Biochemist: The target is a plasmid stabilization protein from Piscirickettsiaceae: MIQIILTVKARDDLVRLRQFLAEENQQAARKAMAVLVEAIDSLADFPEIGKSVDSLPDMRVLTKSFGKTGYKIYYRWIPSLTKVLILTIKHQKEH

The starting binder is an antibody Fv, numbered sequentially along each chain: VH: EVQLVESGGGLVQPGGSLKLSCAASGFTPEPSEDNWVRQAPGKGLEWVARIDILYIFSDTYYADSVKDRFTISRDDSKNTAYLQMNNLKTEDTAVYYCARYREFSSRSHDYWGQGTLVTVSS VL: QTVVTQEPSLTVSPGGTVTLTCGSSTGALTPGDKLNWVQQKPGQAPRGLIGSNGNKLSGTPARFSGSLLGGKAALTLSGVQPEDEAEYYCLLQYDDGSVFGGGTKLTVL

A model of the two together, with the target as the first chain:
Amino acid sequence: MIQIILTVKARDDLVRLRQFLAEENQQAARKAMAVLVEAIDSLADFPEIGKSVDSLPDMRVLTKSFGKTGYKIYYRWIPSLTKVLILTIKHQKEH
Amino acid sequence: EVQLVESGGGLVQPGGSLKLSCAASGFTPEPSEDNWVRQAPGKGLEWVARIDILYIFSDTYYADSVKDRFTISRDDSKNTAYLQMNNLKTEDTAVYYCARYREFSSRSHDYWGQGTLVTVSS
Amino acid sequence: QTVVTQEPSLTVSPGGTVTLTCGSSTGALTPGDKLNWVQQKPGQAPRGLIGSNGNKLSGTPARFSGSLLGGKAALTLSGVQPEDEAEYYCLLQYDDGSVFGGGTKLTVL
């Protein structure tokens, strides 16, 4: 079974992203995080579904849209270890 | 194989407290939902509480009938969910089941324990 | 305050087809609503049949299917077997919690 591992940066990103939404609406923040976490977890079934990043070996980006917003999940698929490493998570309007 | 085993039930007087445990063995996927569901003798199922595990987040939800009296929690290091029950009432008498749902795309599973009896009686 | 309503009892002959329904007091159910179907046979722990995403759970017989029908959730059993005699509950998830329906006792005669 493929293991999903979140880096310290990715964990911090999740906290930041939830806190941003929670300032407006706690329930909306919970729903948005559930959708984002489901997308991350789907990588255990489909580790190659994200687009490859030409400038960085083995780095992939999964884009998850919901409503008028979305998130980009930057990760590495490491087949030799059967692990997916979540590196950074950004709102789609971040650089 | 995943198995859930409830423990901690028993006889308690009104106003008393009990702490139920739901020990899981085998694979423990994340994200997942742990639920407590109770069934009074001869009655239907009643949902009691849920804890959603979303990697670093955990969110809890309670039925109105138990809100402020019951607390659900999970200790991932012991792979065990808990239900702390305070200020118990005779209406809380039931068999308490724990259930864990792991729903991914085409490989959705649920796991249920066999239940633990809580009797609240004077 | 949300109430989930199910038929109290239904009867079906072996080999027949029956549809159980589950309605919400808050309005018509839509495909985005999360609703589980749970079976409980006498003297046994409950088991899930249909998960909150509408998919069959592992071990659910092919004769069971979940759908939406006229704003209600529906569990259809096609080719009912004697061992399907049980109580069937729907569990509706909403923003602040979940609620079971009252259950449908299915009798197979």
């Amino acid at each position: 079974m493929i293991q999903i591992i979140l880096t310290v940066k990715a964990r911090d990103d999740l906290v930041r992203l939830r806190q941003f939404l929670a300032e407006e609406n706690q329930q909306a923040a919970r729903k948005a995080m559930a959708v984002l976490v489901e997308a991350i977890d789907s990588l255990a079934d489909f580790p190659e579904i994200g687009k490859s990043v030409d400038s960085l070996p083995d780095m992939r980006v999964l884009t998850k849209s919901f409503g008028k917003t979305g998130y980009k999940i930057y990760y590495r698929w490491i087949p030799s270890l059967t692990k997916v490493l979540i590196l950074t998570i950004k709102h789609q309007k971040e650089h | 194989e995943v198995q859930l085993v409830e423990s901690g039930g028993g006889l308690v007087q009104p106003g008393g407290s009990l702490k139920l445990s739901c020990a899981a063995s085998g694979f423990t996927p994340e994200p997942s939902e742990d639920n407590w569901v109770r069934q009074a003798p001869g009655k239907g199922l009643e949902w009691v509480a849920r804890i959603d595990i979303l990697y670093i987040f955990s969110d809890t939800y309670y039925a109105d009938s138990v809100k402020d009296r019951f607390t659900i929690s999970r200790d991932d290091s012991k792979n065990t969910a808990y239900l702390q029950m305070n200020n118990l009432k005779t209406e809380d008498t039931a068999v308490y089941y724990c259930a864990r749902y792991r729903e991914f795309s085409s490989r959705s599973h649920d796991y249920w324990g066999q239940g633990t009896l809580v009797t609240v009686s004077s | 305050q949300t109430v989930v309503t199910q038929e109290p009892s239904l009867t079906v002959s072996p080999g027949g087809t029956v549809t159980l329904t589950c309605g919400s007091s808050t309005g018509a159910l839509t495909p985005g609503d999360k609703l589980n179907w749970v079976q409980q046979k006498p003297g046994q722990a409950p088991r899930g049949l249909i998960g909150s995403n509408g998919n069959k759970l592992s071990g659910t017989p092919a004769r069971f299917s979940g759908s939406l029908l006229g704003g209600k959730a529906a569990l259809t059993l096609s080719g009912v077997q004697p061992e399907d005699e049980a109580e069937y509950y729907c569990l509706l998830q909403y923003d602040d919690g979940s609620v079971f329906g009252g259950g449908t006792k299915l009798t197979v005669l």

How does it sit?

Structural biologist: Every structure and binding outcome here comes from computation rather than experiment. VH CDR-H2 lies on a largely helical, hydrophobic surface. Its Leu54 touches target Ala34 and Val37, Tyr55 reaches the target's strand residues Ile4 and Leu6, and Ile56 and Phe57 gather around target Leu14. VH Asp59 pairs with target Arg18 and Arg30, while VH Pro31 and Phe104 rest against target Asp41. VL Asp95 meets target Gln27 and Lys31.

Biochemist: The first mutant combines VH F27Y, Y55N and D59L. Phe27 grazes target Met1, and Asp59 makes those salt bridges. Tyr55 lies against target Ile4, Leu6, Val37 and Ile40 and hydrogen-bonds to Asp41. Does the binder become less sticky?

Structural biologist: Yes, it is predicted to be far less sticky, with no reliable pose. Losing both aromatic packing and charge pairing could explain that, but the replacements cannot be judged separately.

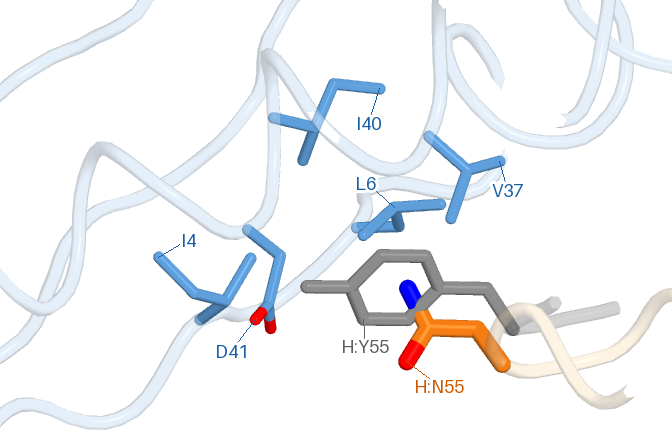
VH Y55N is overlaid on the parent's pose, with the old side chain gray, the new one orange, and target Ile4, Leu6, Val37, Ile40 and Asp41 blue. Dashes in these pictures mark polar contacts in a single prediction; only those that persist from model to model count as bonds in the text.

Biochemist: VH Ile56 touches target Arg11 and Leu14. Could I56V weaken the interaction?

Structural biologist: Unlikely; it is predicted to strengthen it, and this mutant becomes the parent, the design we build on. Valine keeps both contacts and adds target Val15, although VH Tyr55 loses its hydrogen bond to target Asp41. The shorter branched side chain may settle more easily against the helix.

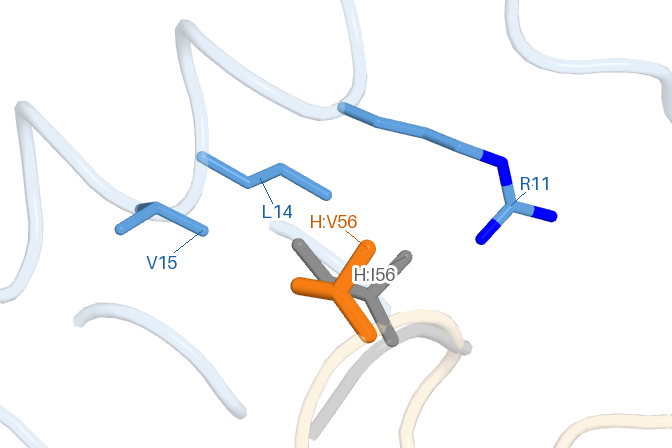
VH I56V is shown with target Arg11, Leu14 and Val15.

Biochemist: VH Val56 now rests on target Arg11, Leu14 and Val15. Is V56P an upgrade?

Structural biologist: No, a large predicted downgrade, without a dependable pose. Proline restricts the backbone and lacks an amide hydrogen, so it may distort CDR-H2.

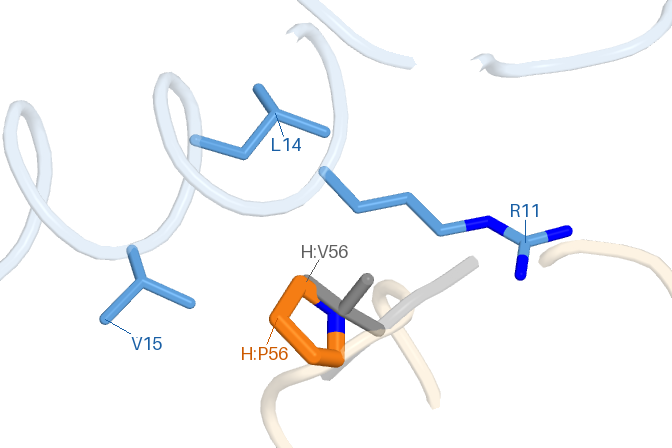
VH V56P appears beside target Arg11, Leu14 and Val15.

Biochemist: Take VH F104L and S106R with VL K34R. Phe104 contacts target Glu38 and Asp41, Ser106 hydrogen-bonds to target Asp45, and Lys34 has no consistent target contact. Does this weaken or strengthen the association?

Structural biologist: It weakens it greatly in the prediction. VH Leu104 retains only target Asp41, VH Arg106 lies against target Asp45 with a backbone hydrogen bond, and VL Arg34 remains unengaged. Losing the broad ring may matter, though this mutant does not isolate it.

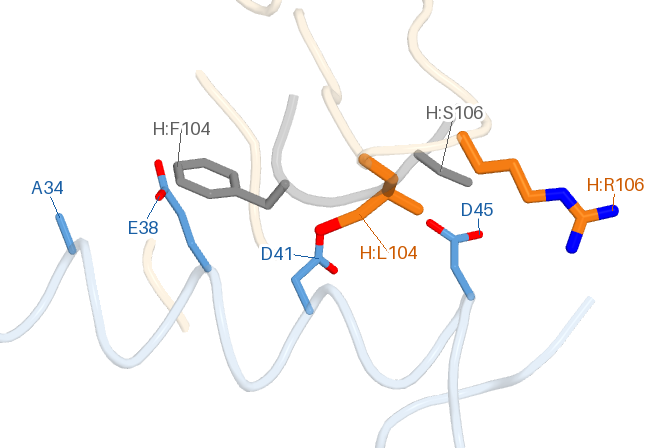
VH F104L and S106R are shown with target Ala34, Glu38, Asp41 and Asp45.

Biochemist: Next come VH V56Y, D59E and S106H. Val56 touches target Arg11, Leu14 and Val15, Asp59 pairs with target Arg18 and Arg30, and Ser106 bonds to target Asp45. Is the binder's hold reduced?

Structural biologist: Yes, the predicted hold is sharply reduced, and the placement becomes uncertain. Tyrosine might crowd the site valine fits, but either accompanying replacement could contribute.

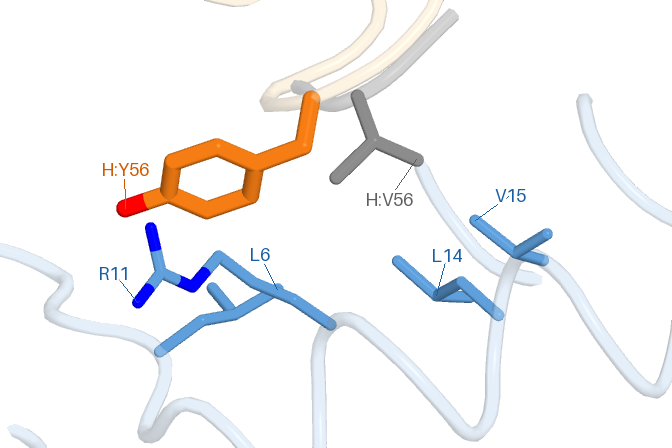
VH V56Y appears with target Leu6, Arg11, Leu14 and Val15.

Biochemist: VH Phe57 nestles among target Leu14, Val15, Arg18 and Met33. In what direction, if any, would F57D move binding?

Structural biologist: Steeply downward, by prediction, and no trustworthy pose emerges. Despite the nearby arginine, this patch is mostly nonpolar, so burying a carboxylate in place of the ring is probably costly.

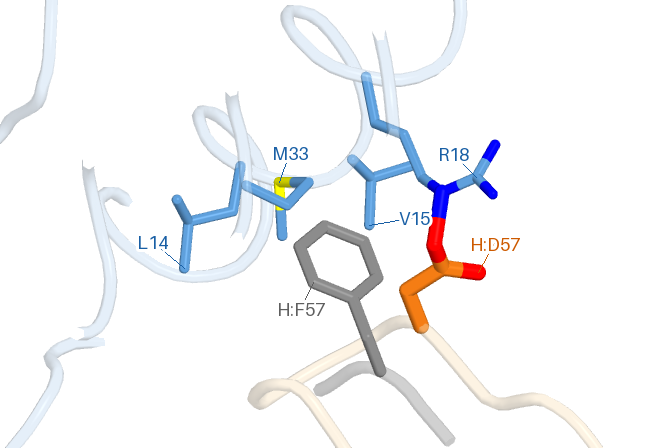
VH F57D is shown with target Leu14, Val15, Arg18 and Met33.

Biochemist: Consider VH Y55R, F57N and F104E. Tyr55 covers target Ile4, Leu6, Val37 and Ile40, Phe57 occupies the patch just described, and Phe104 meets target Glu38 and Asp41. Is this mutant less sticky?

Structural biologist: Yes, much less sticky as modelled, with no settled placement. Three aromatic side chains become polar or charged, plausibly removing much of the packing, and glutamate could also repel the target's acids.

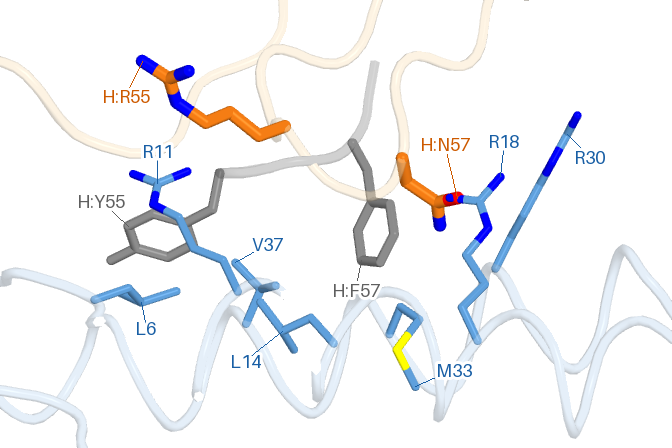
VH Y55R and F57N are overlaid on the parent's pose near target Leu6, Leu14, Arg18, Met33 and Val37.

Biochemist: Back to VH Phe57, against target Leu14, Val15, Arg18 and Met33. Could F57E weaken the interaction?

Structural biologist: Yes, it is expected to weaken it severely, and the pose is again unreliable. Glutamate reaches farther than aspartate but presumably brings the same mismatch between charge and a greasy surface.

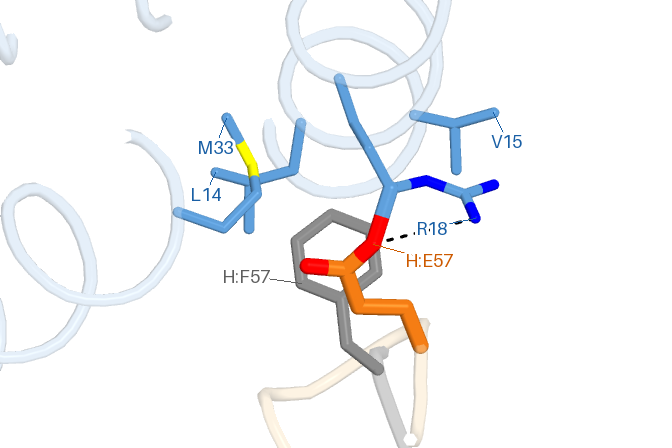
VH F57E appears beside target Leu14, Val15, Arg18 and Met33.

Biochemist: VH Tyr101, in CDR-H3, makes no lasting contact with the target. Is Y101F an upgrade?

Structural biologist: Yes, a predicted upgrade, and it becomes the parent. Phenylalanine makes no lasting contact either, so the contacts do not explain why removing the hydroxyl helps.

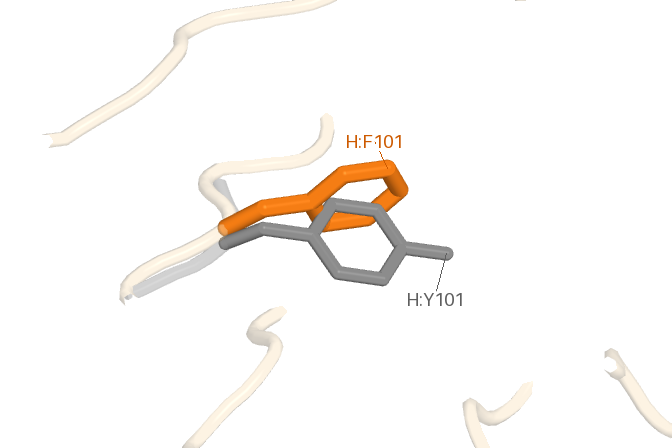
VH Y101F is shown with no target residue near enough to draw.

Biochemist: VH Ser105 hydrogen-bonds to target Asp45. Does S105G weaken or strengthen the association?

Structural biologist: It weakens the computed association. Glycine only brushes target Asp45, and VH Pro31 loses its contact with target Asp41. The missing hydroxyl, perhaps with a looser loop, is a reasonable explanation.

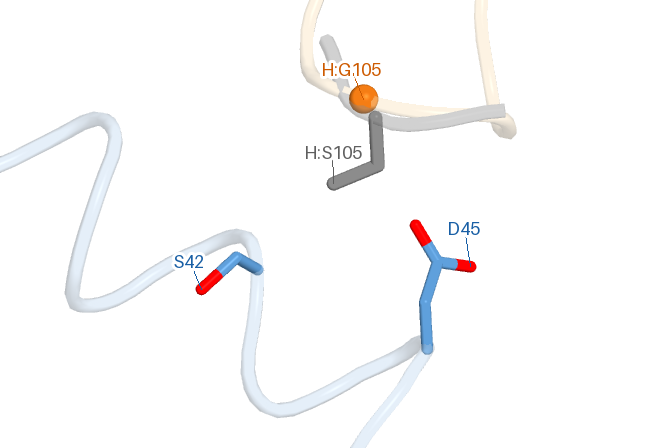
VH S105G appears with target Ser42 and Asp45.

Biochemist: Now combine VH E30R, S32H and S105G. In CDR-H1, Glu30 grazes target Asp41 and Ser32 has no stable target contact, while Ser105 has its bond to target Asp45. Does this reduce the hold?

Structural biologist: No, the predicted hold becomes firmer, and all three enter the parent. VH Arg30 forms salt bridges with target Asp41 and Asp45 and hydrogen-bonds to the Asp41 backbone. VH His32 stays unengaged, and VH Gly105 skims target Glu38, Asp41 and Asp45. VH Tyr55 also picks up target Ile4, and VH Ser106 picks up target Phe46.

Since S105G alone is unfavorable, the gain appears to need one or both CDR-H1 replacements. Swapping a negative charge for a positive one beside two aspartates is the likeliest reason, though E30R is not isolated.

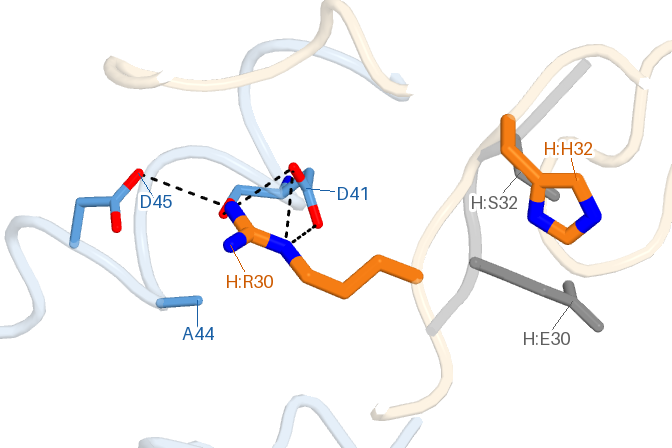
VH E30R and S32H are shown with target Asp41, Ala44 and Asp45.

Biochemist: VL Leu35, in CDR-L1, has no persistent target contact. Which way, if any, would L35A move binding?

Structural biologist: Neither way; predicted binding stays roughly put, and so does the parent. Alanine is likewise unengaged, which may explain the tolerance. VH Asp59 gains packing and a salt bridge with target Arg30, without evident benefit.

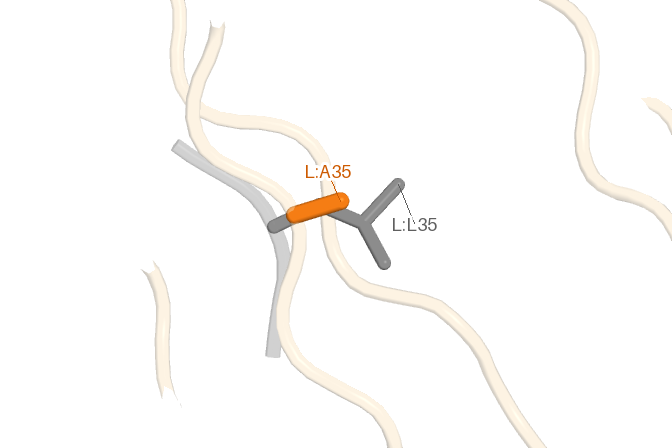
VL L35A appears with no target residue close enough to draw.

Biochemist: Another mutant carries VH P31I and V56Y with VL D95L. Pro31 touches target Val37 and Asp41, Val56 meets target Arg11, Leu14 and Val15, and Asp95 leans on and hydrogen-bonds to target Gln27. Does it become less sticky?

Structural biologist: Yes, far less sticky in the prediction, with no credible pose. Both mutants with VH Tyr56 fare badly, consistent with crowding, but this one also gives up a loop-stiffening proline and a polar contact.

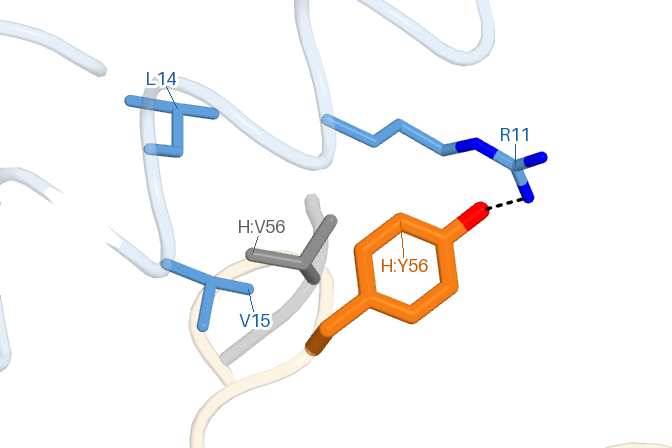
VH V56Y is shown beside target Arg11, Leu14 and Val15.

Biochemist: VH Ser106 makes side-chain and backbone hydrogen bonds with target Asp45 and touches target Phe46. Could S106R alone weaken the interaction?

Structural biologist: Unlikely; it is expected to stay similar, and the parent keeps serine. Arginine retains target Phe46 but loses the hydrogen bonds, suggesting they are dispensable. For the earlier mutant containing S106R, that shifts suspicion toward VH F104L or VL K34R, although the parent has since changed.

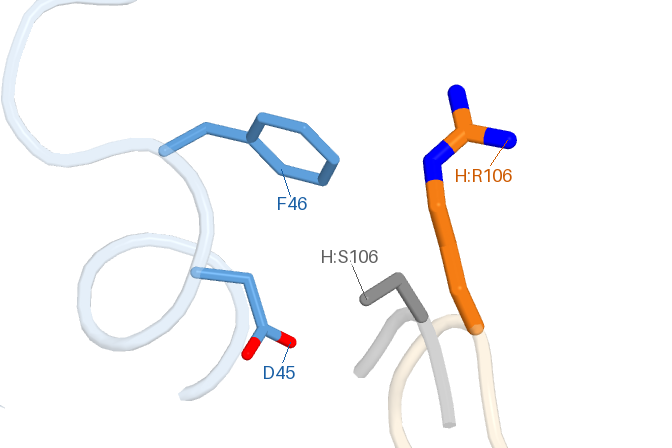
VH S106R appears with target Asp45 and Phe46.

Biochemist: With that same serine contacting target Asp45 and Phe46, is VH S106D an upgrade?

Structural biologist: No, more of a predicted sidegrade, and it is not carried forward. Aspartate makes no sustained target contact, so this position probably contributes little in this parent.

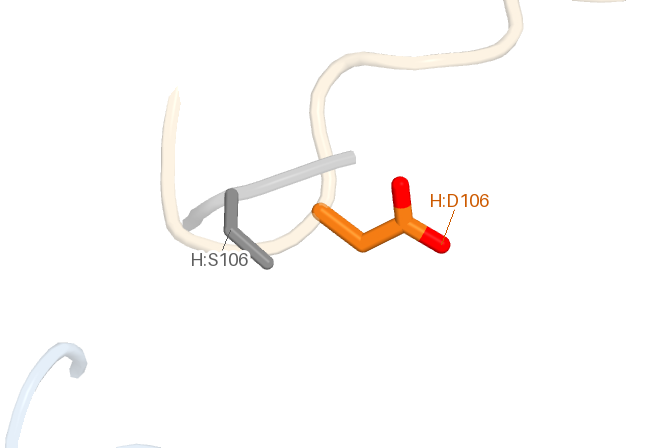
VH S106D is shown with the parent overlaid on the mutant's pose and no target residue near enough to draw.

Biochemist: VH Phe57 still sits among target Leu14, Val15, Arg18 and Met33. Does F57I weaken or strengthen the association?

Structural biologist: It greatly weakens the modelled association. Isoleucine loses target Val15 while keeping the others. VH Tyr55 regains its hydrogen bond to target Asp41, and VL Asp96 pairs with target Arg30, but these do not compensate. Hydrophobicity alone seems insufficient here; the ring's size and flat shape probably matter.

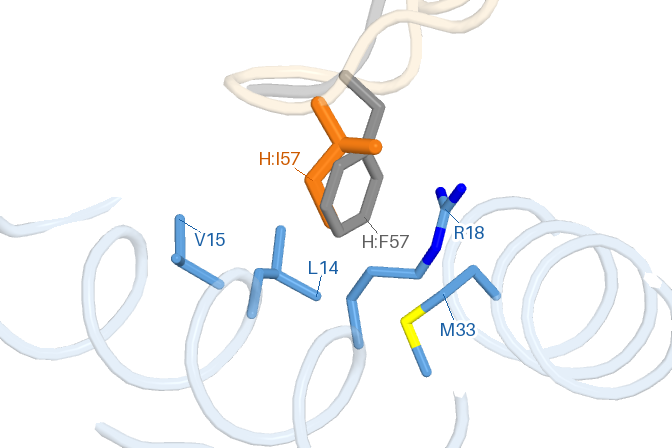
VH F57I appears with target Leu14, Val15, Arg18 and Met33.

Biochemist: Take VH R30Y, P31L and V56I. Arg30 bridges target Asp41 and Asp45, Pro31 rests on target Val37 and Asp41, and Val56 touches target Arg11, Leu14 and Val15. Is the hold reduced?

Structural biologist: Yes, the predicted hold is greatly reduced, and the binder cannot be placed reliably. Tyrosine cannot make the salt bridges, leucine may reshape CDR-H1, and isoleucine reverses an earlier gain. Their individual shares are unknown.

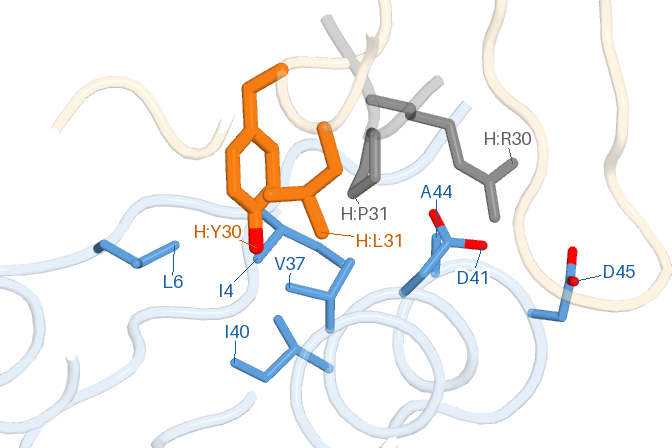
VH R30Y and P31L are shown near target Val37, Ile40, Asp41, Ala44 and Asp45.

Biochemist: Which design comes out best overall?

Structural biologist: The one carrying VH E30R, S32H, I56V, Y101F and S105G, which has a confidently modelled interface and is predicted to bind far better than the start: VH: EVQLVESGGGLVQPGGSLKLSCAASGFTPRPHEDNWVRQAPGKGLEWVARIDILYVFSDTYYADSVKDRFTISRDDSKNTAYLQMNNLKTEDTAVYYCARFREFGSRSHDYWGQGTLVTVSS VL: QTVVTQEPSLTVSPGGTVTLTCGSSTGALTPGDKLNWVQQKPGQAPRGLIGSNGNKLSGTPARFSGSLLGGKAALTLSGVQPEDEAEYYCLLQYDDGSVFGGGTKLTVL

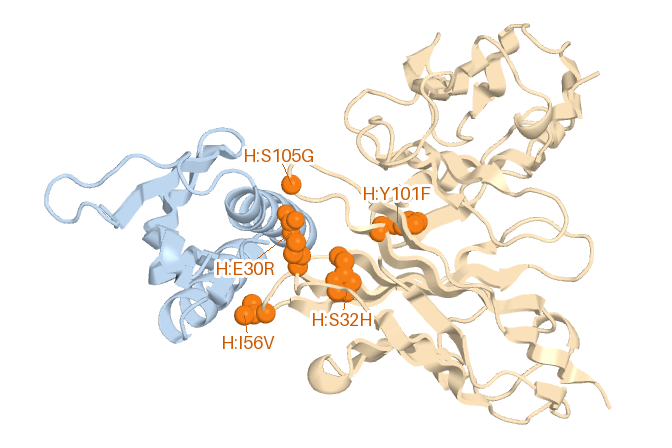
The whole final complex has the target in pale blue, the binder in pale orange, and side chains differing from the start as orange spheres.

Biochemist: What does this target want from a binder?

Structural biologist: The predictions favor a closely fitted hydrophobic center on VH CDR-H2. The clearest preferences are phenylalanine at VH 57, against target Leu14, Val15, Arg18 and Met33, and compact valine at VH 56. VH Tyr55 covers target Ile4, Leu6, Val37 and Ile40, with VH Pro31 and Phe104 packing nearby, though support for keeping these three comes only from combined replacements.

Around that center, they favor complementary polar residues: VH Arg30 facing target Asp41 and Asp45, VH Asp59 facing target Arg18, and VL Asp95 bonding to target Gln27, none of them examined alone. Phenylalanine at VH 101 helps without steady contact, while VH 106 accepts either charge and VL 35 accepts alanine.

They disfavor acids or isoleucine at VH 57, proline and possibly tyrosine at VH 56, and glycine at VH 105 without the accompanying CDR-H1 replacements.